Side-chain changes in a nanobody against an octopus doublecortin domain-containing protein

The target is a doublecortin domain-containing protein from Octopus bimaculoides, possibly a single domain of it: MSLIELSPSEIRYSQDSIKATFQNGTPLSDVIADIISGRKSPNDIPSIDVYLRNGTYYSSDNRRLYVFKEVQRIQPDLKIKVILNRILFVPKLTTRNGGRSIEIRD

The starting nanobody, numbered sequentially along its chain, is: QVQLVESGGGLVQAGDSLRLSCAASGRTSRIIAMAWFRQAPGKEREFVAAIILLFGFTYYADSVRGRFTISKDNAKNTVNLRMNSLKSEDTAIYYCAARTSPRGINVFDESMYDYWGQGTQVTVSS

The predicted pose of the binder on its target:
């Protein structure tokens, strides 16, 4: 595993949907608002894991990735530190659009 | 490229409410955030409230949280500050500010705002 820096736009989702909150109940929108305001740094968010598959980065940490992609809509030069995991086998991805977007279920 | 004009200031009594408006003109589609700052006599200008237009997120200084509400008028290029339960320490010149740069932002820092209005006086008598 290695730590690298990527734009959130270079990373695809591994799911079609996520909840609007983290497991501790914190709304994703609150974290987005805190980062956008400068109250919280992107580096205050634990690094997400990414996997390289056929030249494309994917992440299983879809809620944190969503937060970073929403911040990037206002801060297009945003880069994040990610943990690159090498995949010994190619997992099945069944996302509708290659992991380019994600829905909030709720 | 962006002009901001504040209105709605005046003299009121403690406990009263007042509504400030900031009308934006020019290249308003480039505005990312709008904010209110205030400056009391002999004090540095301080943050009051901000709104991120794309998301509608709002931010407040601790001294005004729960009393002031920032909002945008979707039908107009106008941002409003509704000020309830006014206190004498709210007496200040209130400035509207706007940010058009797409770089990272600290909404609380006045240096992050590209355009400023002339200010409107709010005076709260006890």
């Amino acid at each position: 595993m290695s730590l690298i820096e990527l734009s959130p736009s270079e990373i695809r989702y591994s799911q079609d949907s996520i909840k609007a909150t983290f497991q501790n109940g914190t709304p994703l929108s609150d974290v987005i608002a805190d980062i956008i305001s400068g109250r919280k740094s992107p580096n205050d968010i634990p690094s997400i894991d990414v996997y390289l598959r056929n030249g494309t980065y994917y992440s299983s940490d879809n809620r944190r990735l969503y937060v970073f992609k929403e911040v990037q809509r206002i801060q297009p030069d945003l880069k994040i530190k990610v943990i690159l995991n090498r995949i010994l086998f190619v997992p099945k991805l069944t996302t509708r659009n290659g992991g380019r977007s994600i829905e909030i279920r709720d | 490229q962006v002009q901001l004009v504040e209105s709605g200031g005046g003299l009121v009594q403690a406990g009263d409410s007042l509504r400030l408006s900031c009308a934006a003109s020019g290249r308003t589609s480039r505005i990312i955030a709008m904010a209110w700052f205030r400056q009391a006599p002999g004090k540095e200008r301080e943050f009051v409230a901000a709104i991120i237009l794309l998301f509608g997120f709002t931010y407040y200084a601790d001294s005004v949280r729960g009393r002031f509400t920032i909002s945008k008028d979707n039908a107009k290029n106008t941002v409003n500050l509704r000020m309830n339960s006014l206190k004498s320490e709210d007496t200040a010149i209130y400035y509207c500010a706007a940010r058009t740069s797409p770089r990272g932002i600290n909404v609380f820092d006045e240096s992050m705002y590209d355009y400023w209005g002339q200010g409107t006086q709010v005076t709260v008598s006890s």

All structures here are computed models, and the binding outcomes are computational predictions drawn from them, not measurements.

The first candidate makes the change Leu54Glu in the nanobody's CDR2 and ranks far below the starting design, which is our baseline. Leu54 rests against target Arg73 and Ile74, both in a helix. Glutamate might look like a good partner for arginine, but the model finds no reliable placement for this variant. The leucine probably suits the nonpolar surface of Ile74 and the arginine's carbon stem, where a charged group would be costly to bury.

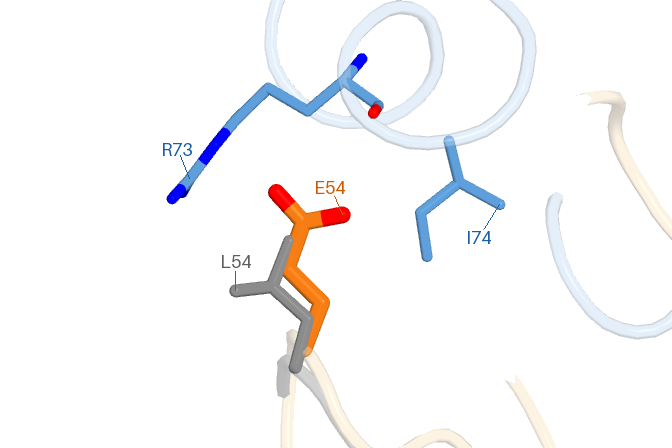
Leu54Glu is laid onto the baseline's pose near target Arg73 and Ile74, with the old side chain gray, the new one orange and target residues blue. Throughout, dashed lines are the polar contacts of just the one model drawn; only those that persist from model to model count as bonds in the text.

Ile105Tyr/Asn106Arg, in CDR3, also scores far below the baseline. The nanobody's Ile105 leans on target Ile36, while Asn106 only grazes target Ser37 and Gly38. Both replacements are bigger, and the complex no longer settles into a convincing arrangement. Crowding is plausible, though either change could be responsible.

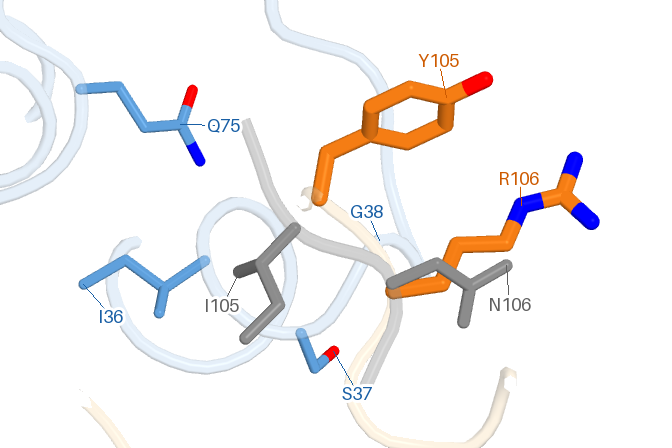
Ile105Tyr/Asn106Arg is overlaid on the baseline's pose beside target Ile36, Ser37 and Gly38.

With Tyr59Ala, the nanobody is predicted to bind much more weakly. This CDR2 tyrosine lies against target Ala33 and Ser37 and forms a hydrogen bond to the backbone of Ala33. Alanine has neither the ring nor the hydroxyl, so it gives up both kinds of contact, which may be why its position on the target is uncertain.

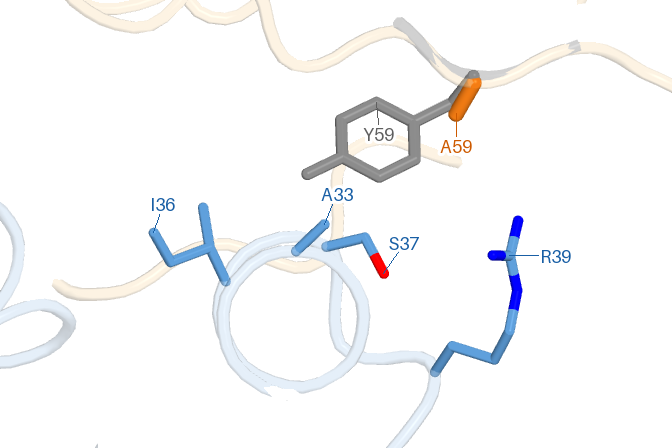
Tyr59Ala is placed on the baseline's pose near target Ala33 and Ser37.

Phe57Leu/Gly104Phe ranks much lower than the baseline. Phe57, in CDR2, spreads across a target helix, touching Ser29, Ile32, Ala33 and Ile36, while Gly104 in CDR3 just brushes target Gln75. Leucine stays hydrophobic but lacks the broad, flat face, and phenylalanine adds bulk where there was no side chain. The model cannot dock the result with confidence, and the two effects cannot be separated.

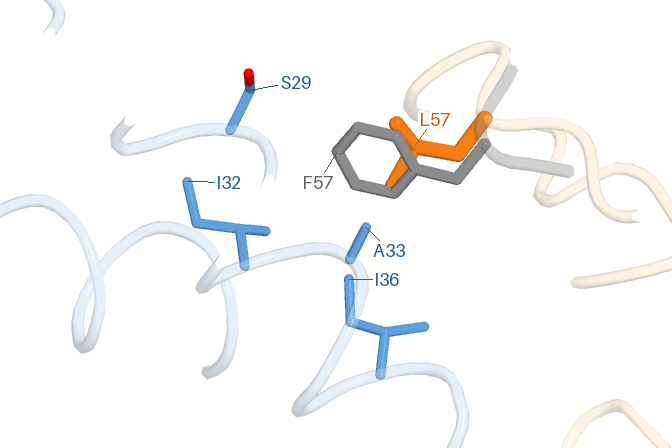
Phe57Leu is shown with target Ser29, Ile32, Ala33 and Ile36.

Next, Phe108Gly scores far below the baseline. The ring of this CDR3 residue sits against target Ser37 and Arg39, where a helix gives way to a loop. Glycine removes that surface and makes the nanobody's backbone more flexible. Either could explain why no dependable complex emerges.

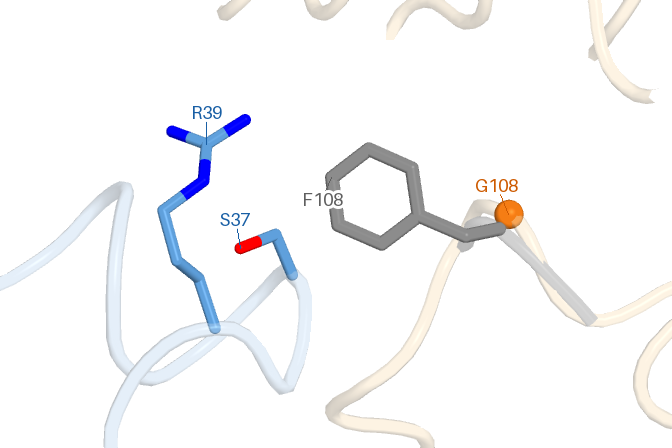
Phe108Gly is superimposed on the baseline's pose by target Ser37 and Arg39.

Leu54Asn/Phe57Leu is predicted to bind far more weakly, again without a trustworthy pose. Asparagine puts a polar amide where the nanobody's leucine met target Arg73 and Ile74, and the second change takes the ring off the helix around target Ala33. The result fits a preference for a nonpolar residue at nanobody position 54, but does not test it separately.

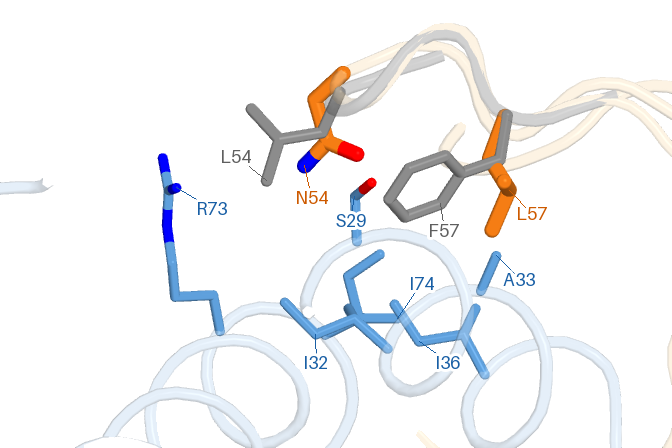
Leu54Asn/Phe57Leu is laid onto the baseline's pose among target Ser29, Ile32, Ala33, Ile36, Arg73 and Ile74.

Phe57His, on its own, ranks far lower than the baseline. Histidine keeps a flat ring, but a smaller and more polar one, and the model loses confidence in the placement. Since target Ile32, Ala33 and Ile36 offer mostly hydrocarbon here, this spot seems to need both the size and the nonpolar character of phenylalanine.

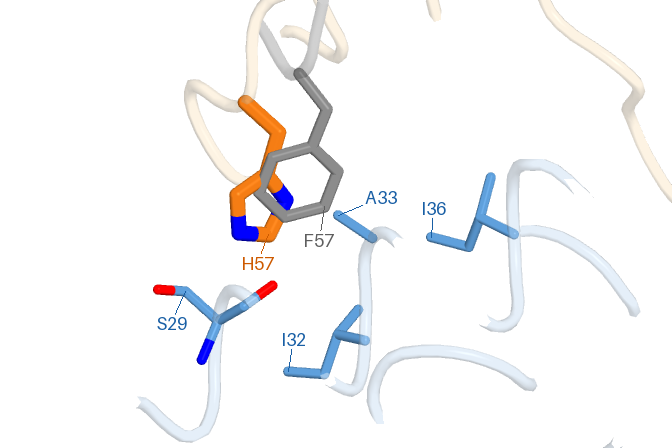
Phe57His appears beside target Ser29, Ile32, Ala33 and Ile36.

The candidate Ile32Val/Tyr59Trp scores far below the baseline. The nanobody's own Ile32, in CDR1, touches target Ile74, and valine shortens it by one carbon. Tryptophan replaces the tyrosine over target Ala33 with a wider ring that has no hydroxyl. No clear binding arrangement results, and either change could be the cause.

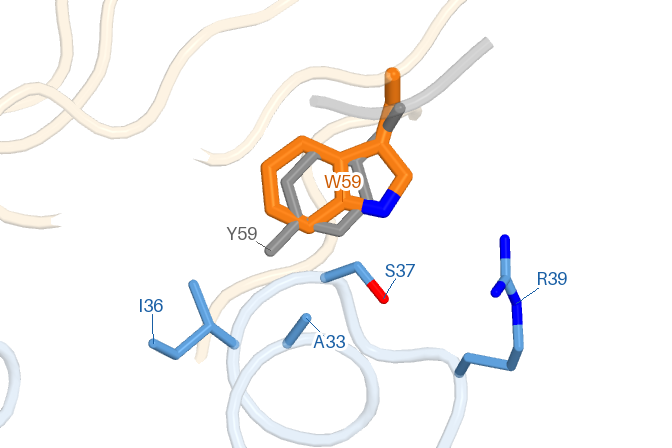
Tyr59Trp is shown near target Ala33, Ile36, Ser37 and Arg39.

For Tyr59Phe/Phe108Ala, predicted binding is much weaker and the pose is unresolved. The first change removes only the hydroxyl that bonds to the backbone of target Ala33. The second strips the ring from target Ser37 and Arg39. Because losing that ring was already costly with glycine, this pair cannot tell us what the hydroxyl alone is worth.

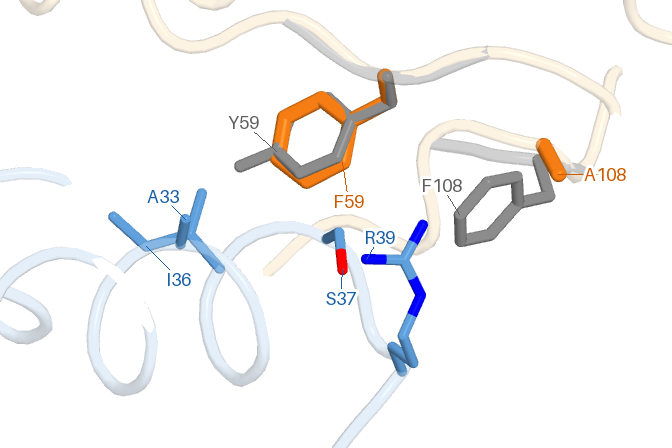
Tyr59Phe/Phe108Ala is overlaid on the baseline's pose near target Ala33, Ser37 and Arg39.

Val107Asn ranks far below the baseline. In CDR3, Val107 presses against target Ser37, and their backbones share a hydrogen bond. Asparagine could in principle make the same backbone bond, yet the model finds no firm placement. The branched, nonpolar valine may help hold the loop in the shape that this bond requires.

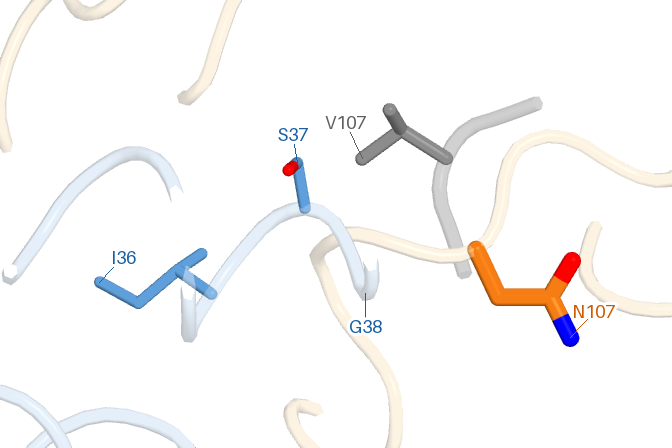
Val107Asn is placed on the baseline's pose beside target Ile36, Ser37 and Gly38.

Val107Asn/Phe108Glu likewise scores far lower. Glutamate in place of the nanobody's Phe108 offers a negative charge to target Arg39, but the docking remains uncertain. The valine change was damaging by itself, so all we learn is that the added charge does not rescue it.

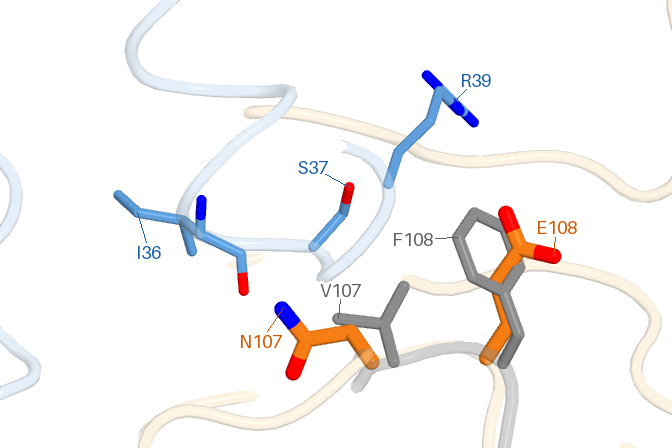
Val107Asn/Phe108Glu is superimposed on the baseline's pose near target Ile36, Ser37 and Arg39.

Phe55Trp is predicted to bind much more weakly than the baseline. Phe55, in CDR2, bridges two target helices, meeting Ile36 on one and Glu70 and Ile74 on the other. Tryptophan is also aromatic, but it yields no convincing complex, which suggests that the space is too snug for a double ring.

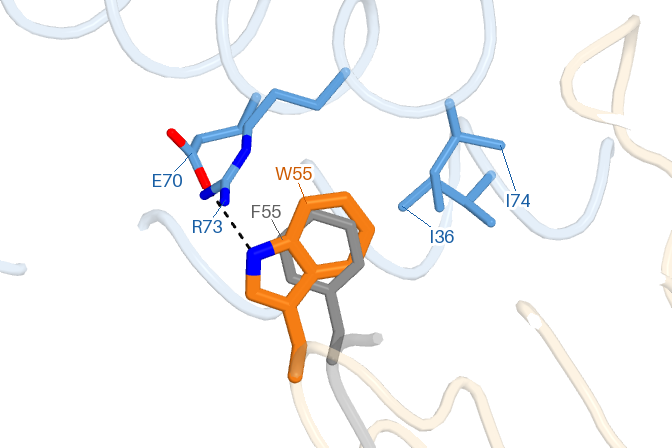
Phe55Trp is shown among target Ile36, Glu70, Arg73 and Ile74.

Thr100Val/Gly104Gln, both in CDR3, ranks higher and becomes the new baseline. Where glycine hardly reached target Gln75, glutamine now lies against it, and a flexible polar side chain seems a reasonable match for that polar loop residue. Nanobody position 100 makes no lasting target contact as either threonine or valine, though it could influence the loop's shape. The new contact is the visible difference, but the gain belongs to the pair.

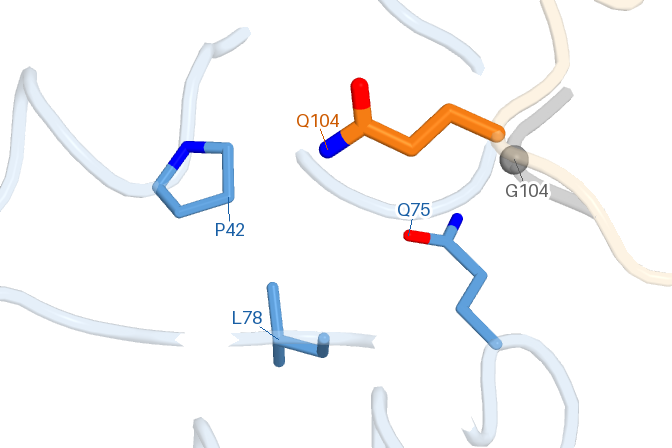
Gly104Gln is shown with target Pro42, Gln75 and Leu78.

Arg99Ile scores above that baseline and is carried forward too. Neither side chain at this CDR3 position keeps contact with the target. Elsewhere, the nanobody's Phe55 picks up target Ile74 and its Phe57 picks up target Ser29, both contacts also seen in the starting design. The effect looks indirect: replacing a long, charged side chain with a compact, nonpolar one may help seat the binding loops.

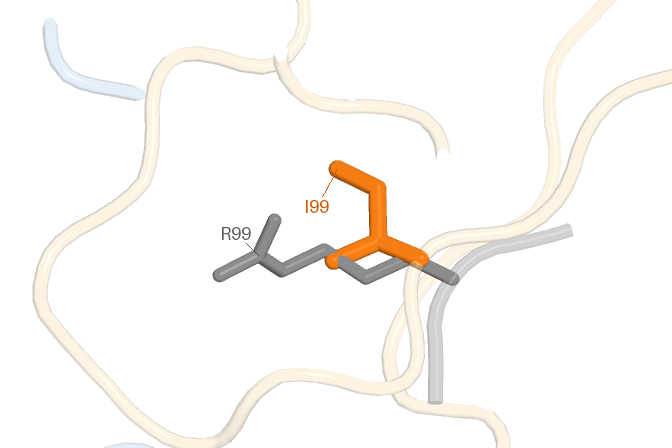
Arg99Ile is shown with no target residue close enough to draw.

Tyr59Glu ranks far below the updated baseline. The glutamate makes a salt bridge with target Arg39 and a hydrogen bond to target Ser37, and touches both. However, the contacts with target Ala33 disappear, including the backbone hydrogen bond, and the new negative charge sits near target Asp34. The nanobody's Phe57 also loses target Ser29. The new polar contacts apparently cannot make up for the tyrosine's fit.

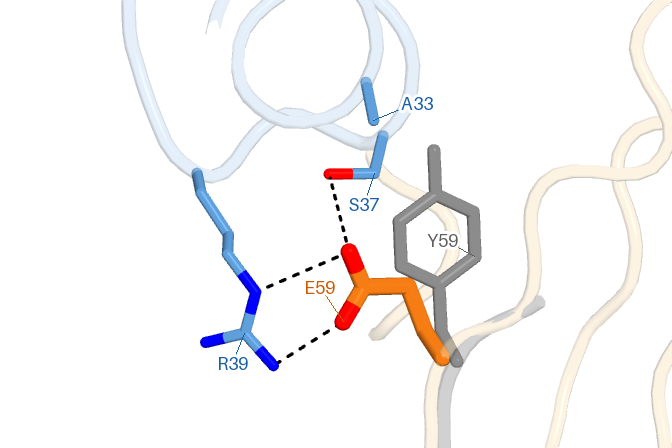
Tyr59Glu is shown beside target Ala33, Ser37 and Arg39.

With Gln104Tyr/Asn106Arg, the nanobody scores below the baseline. Tyrosine only skims target Gly38 and Gln75, giving up the closer contact that glutamine had with Gln75. Arginine makes glancing contact with target Ile36, Ser37 and Gly38, little more than asparagine did. The extra bulk seems to add no useful interface, though neither change can be singled out.

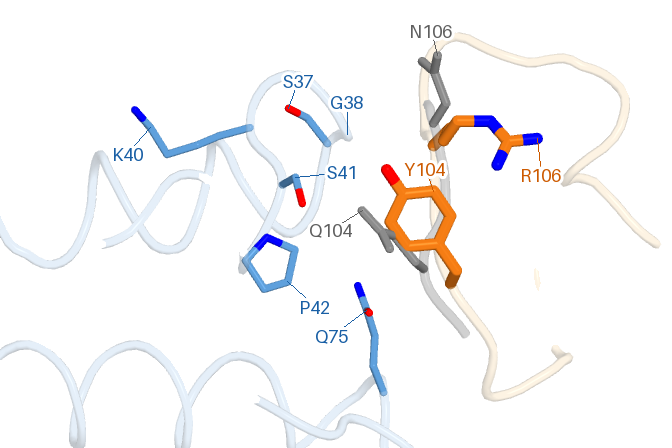
Gln104Tyr/Asn106Arg is shown near target Ser37, Gly38, Pro42 and Gln75.

Asn106Leu is predicted to bind far more weakly than the baseline. Leucine actually sits more closely against target Gly38 than asparagine did, so the contacts do not explain the loss. Asparagine may support a CDR3 conformation that other residues adopt less easily.

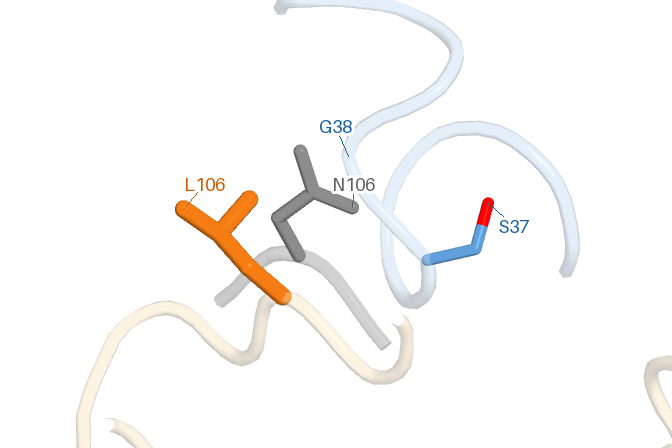
Asn106Leu appears next to target Ser37 and Gly38.

Tyr59Trp, this time alone, ranks much lower than the baseline. Tryptophan still covers target Ala33 and Ser37, but the hydrogen bond to the Ala33 backbone is gone. Every replacement tried at this nanobody position lacks the tyrosine hydroxyl, which points to that bond as important, although the larger ring may also fit less well.

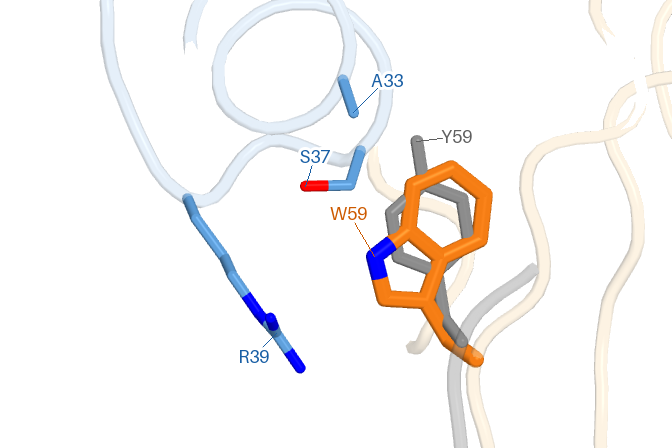
Tyr59Trp is shown with target Ala33, Ser37 and Arg39.

Ile52Leu/Gln104Ile scores far below the baseline. In CDR2, Ile52 meets target Ile36, and leucine keeps its size while moving the branch point. In CDR3, isoleucine puts a stiffer, nonpolar side chain where glutamine met target Gln75. The model gives no reliable complex, so the contributions of the two changes remain unclear.

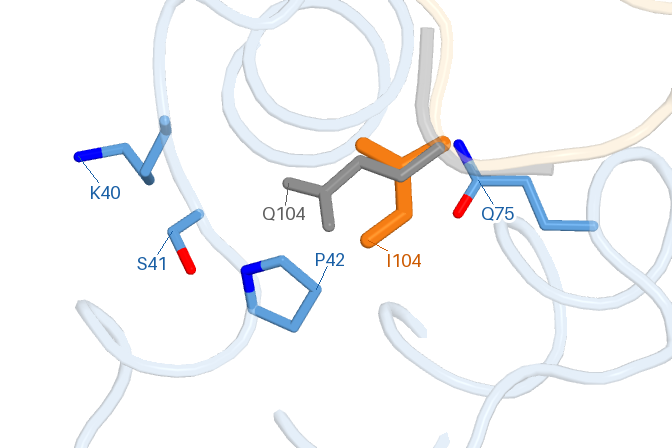
Gln104Ile is shown near target Lys40, Ser41, Pro42 and Gln75.

The best design therefore carries Arg99Ile/Thr100Val/Gly104Gln. It ranks far above the starting nanobody, with a confidently modeled interface, and its sequence is: QVQLVESGGGLVQAGDSLRLSCAASGRTSRIIAMAWFRQAPGKEREFVAAIILLFGFTYYADSVRGRFTISKDNAKNTVNLRMNSLKSEDTAIYYCAAIVSPRQINVFDESMYDYWGQGTQVTVSS

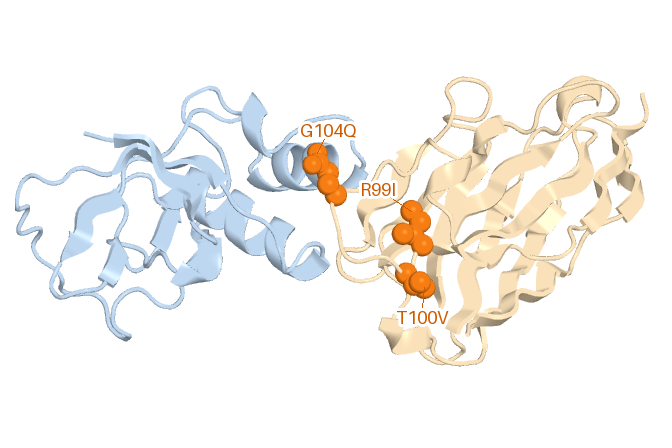
The final complex is shown with the target in pale blue, the nanobody in pale orange and the side chains that differ from the start as orange spheres.

For this target, the predictions favor a closely fitted, nonpolar cover over the helical surface around target Ala33, Ile36 and Ile74. On the nanobody, that means leucine at 54 and phenylalanines at 55 and 57, supported by isoleucines at 32 and 52, which were only changed in pairs. They also favor tyrosine at 59, with its ring on the helix and its hydroxyl bonded to the target backbone.

Along target Ser37 to Arg39, the modeled interface relies on the nanobody's Val107 and Phe108, with backbone hydrogen bonds from its Val107 to target Ser37 and, in the final design, from its Ile105 to target Gly38. Asparagine is preferred at nanobody position 106 despite its light contact. The favored CDR3 also has isoleucine at 99, away from the target, and the pairing of valine at 100 with a glutamine at 104 that reaches target Gln75.

The predictions argue against trading nonpolar or aromatic contacts for glutamates beside the target's arginines, enlarging the nanobody's rings at 55 and 59, or shrinking those at 57 and 108. Here, a new salt bridge or a closer contact does not by itself mean tighter predicted binding.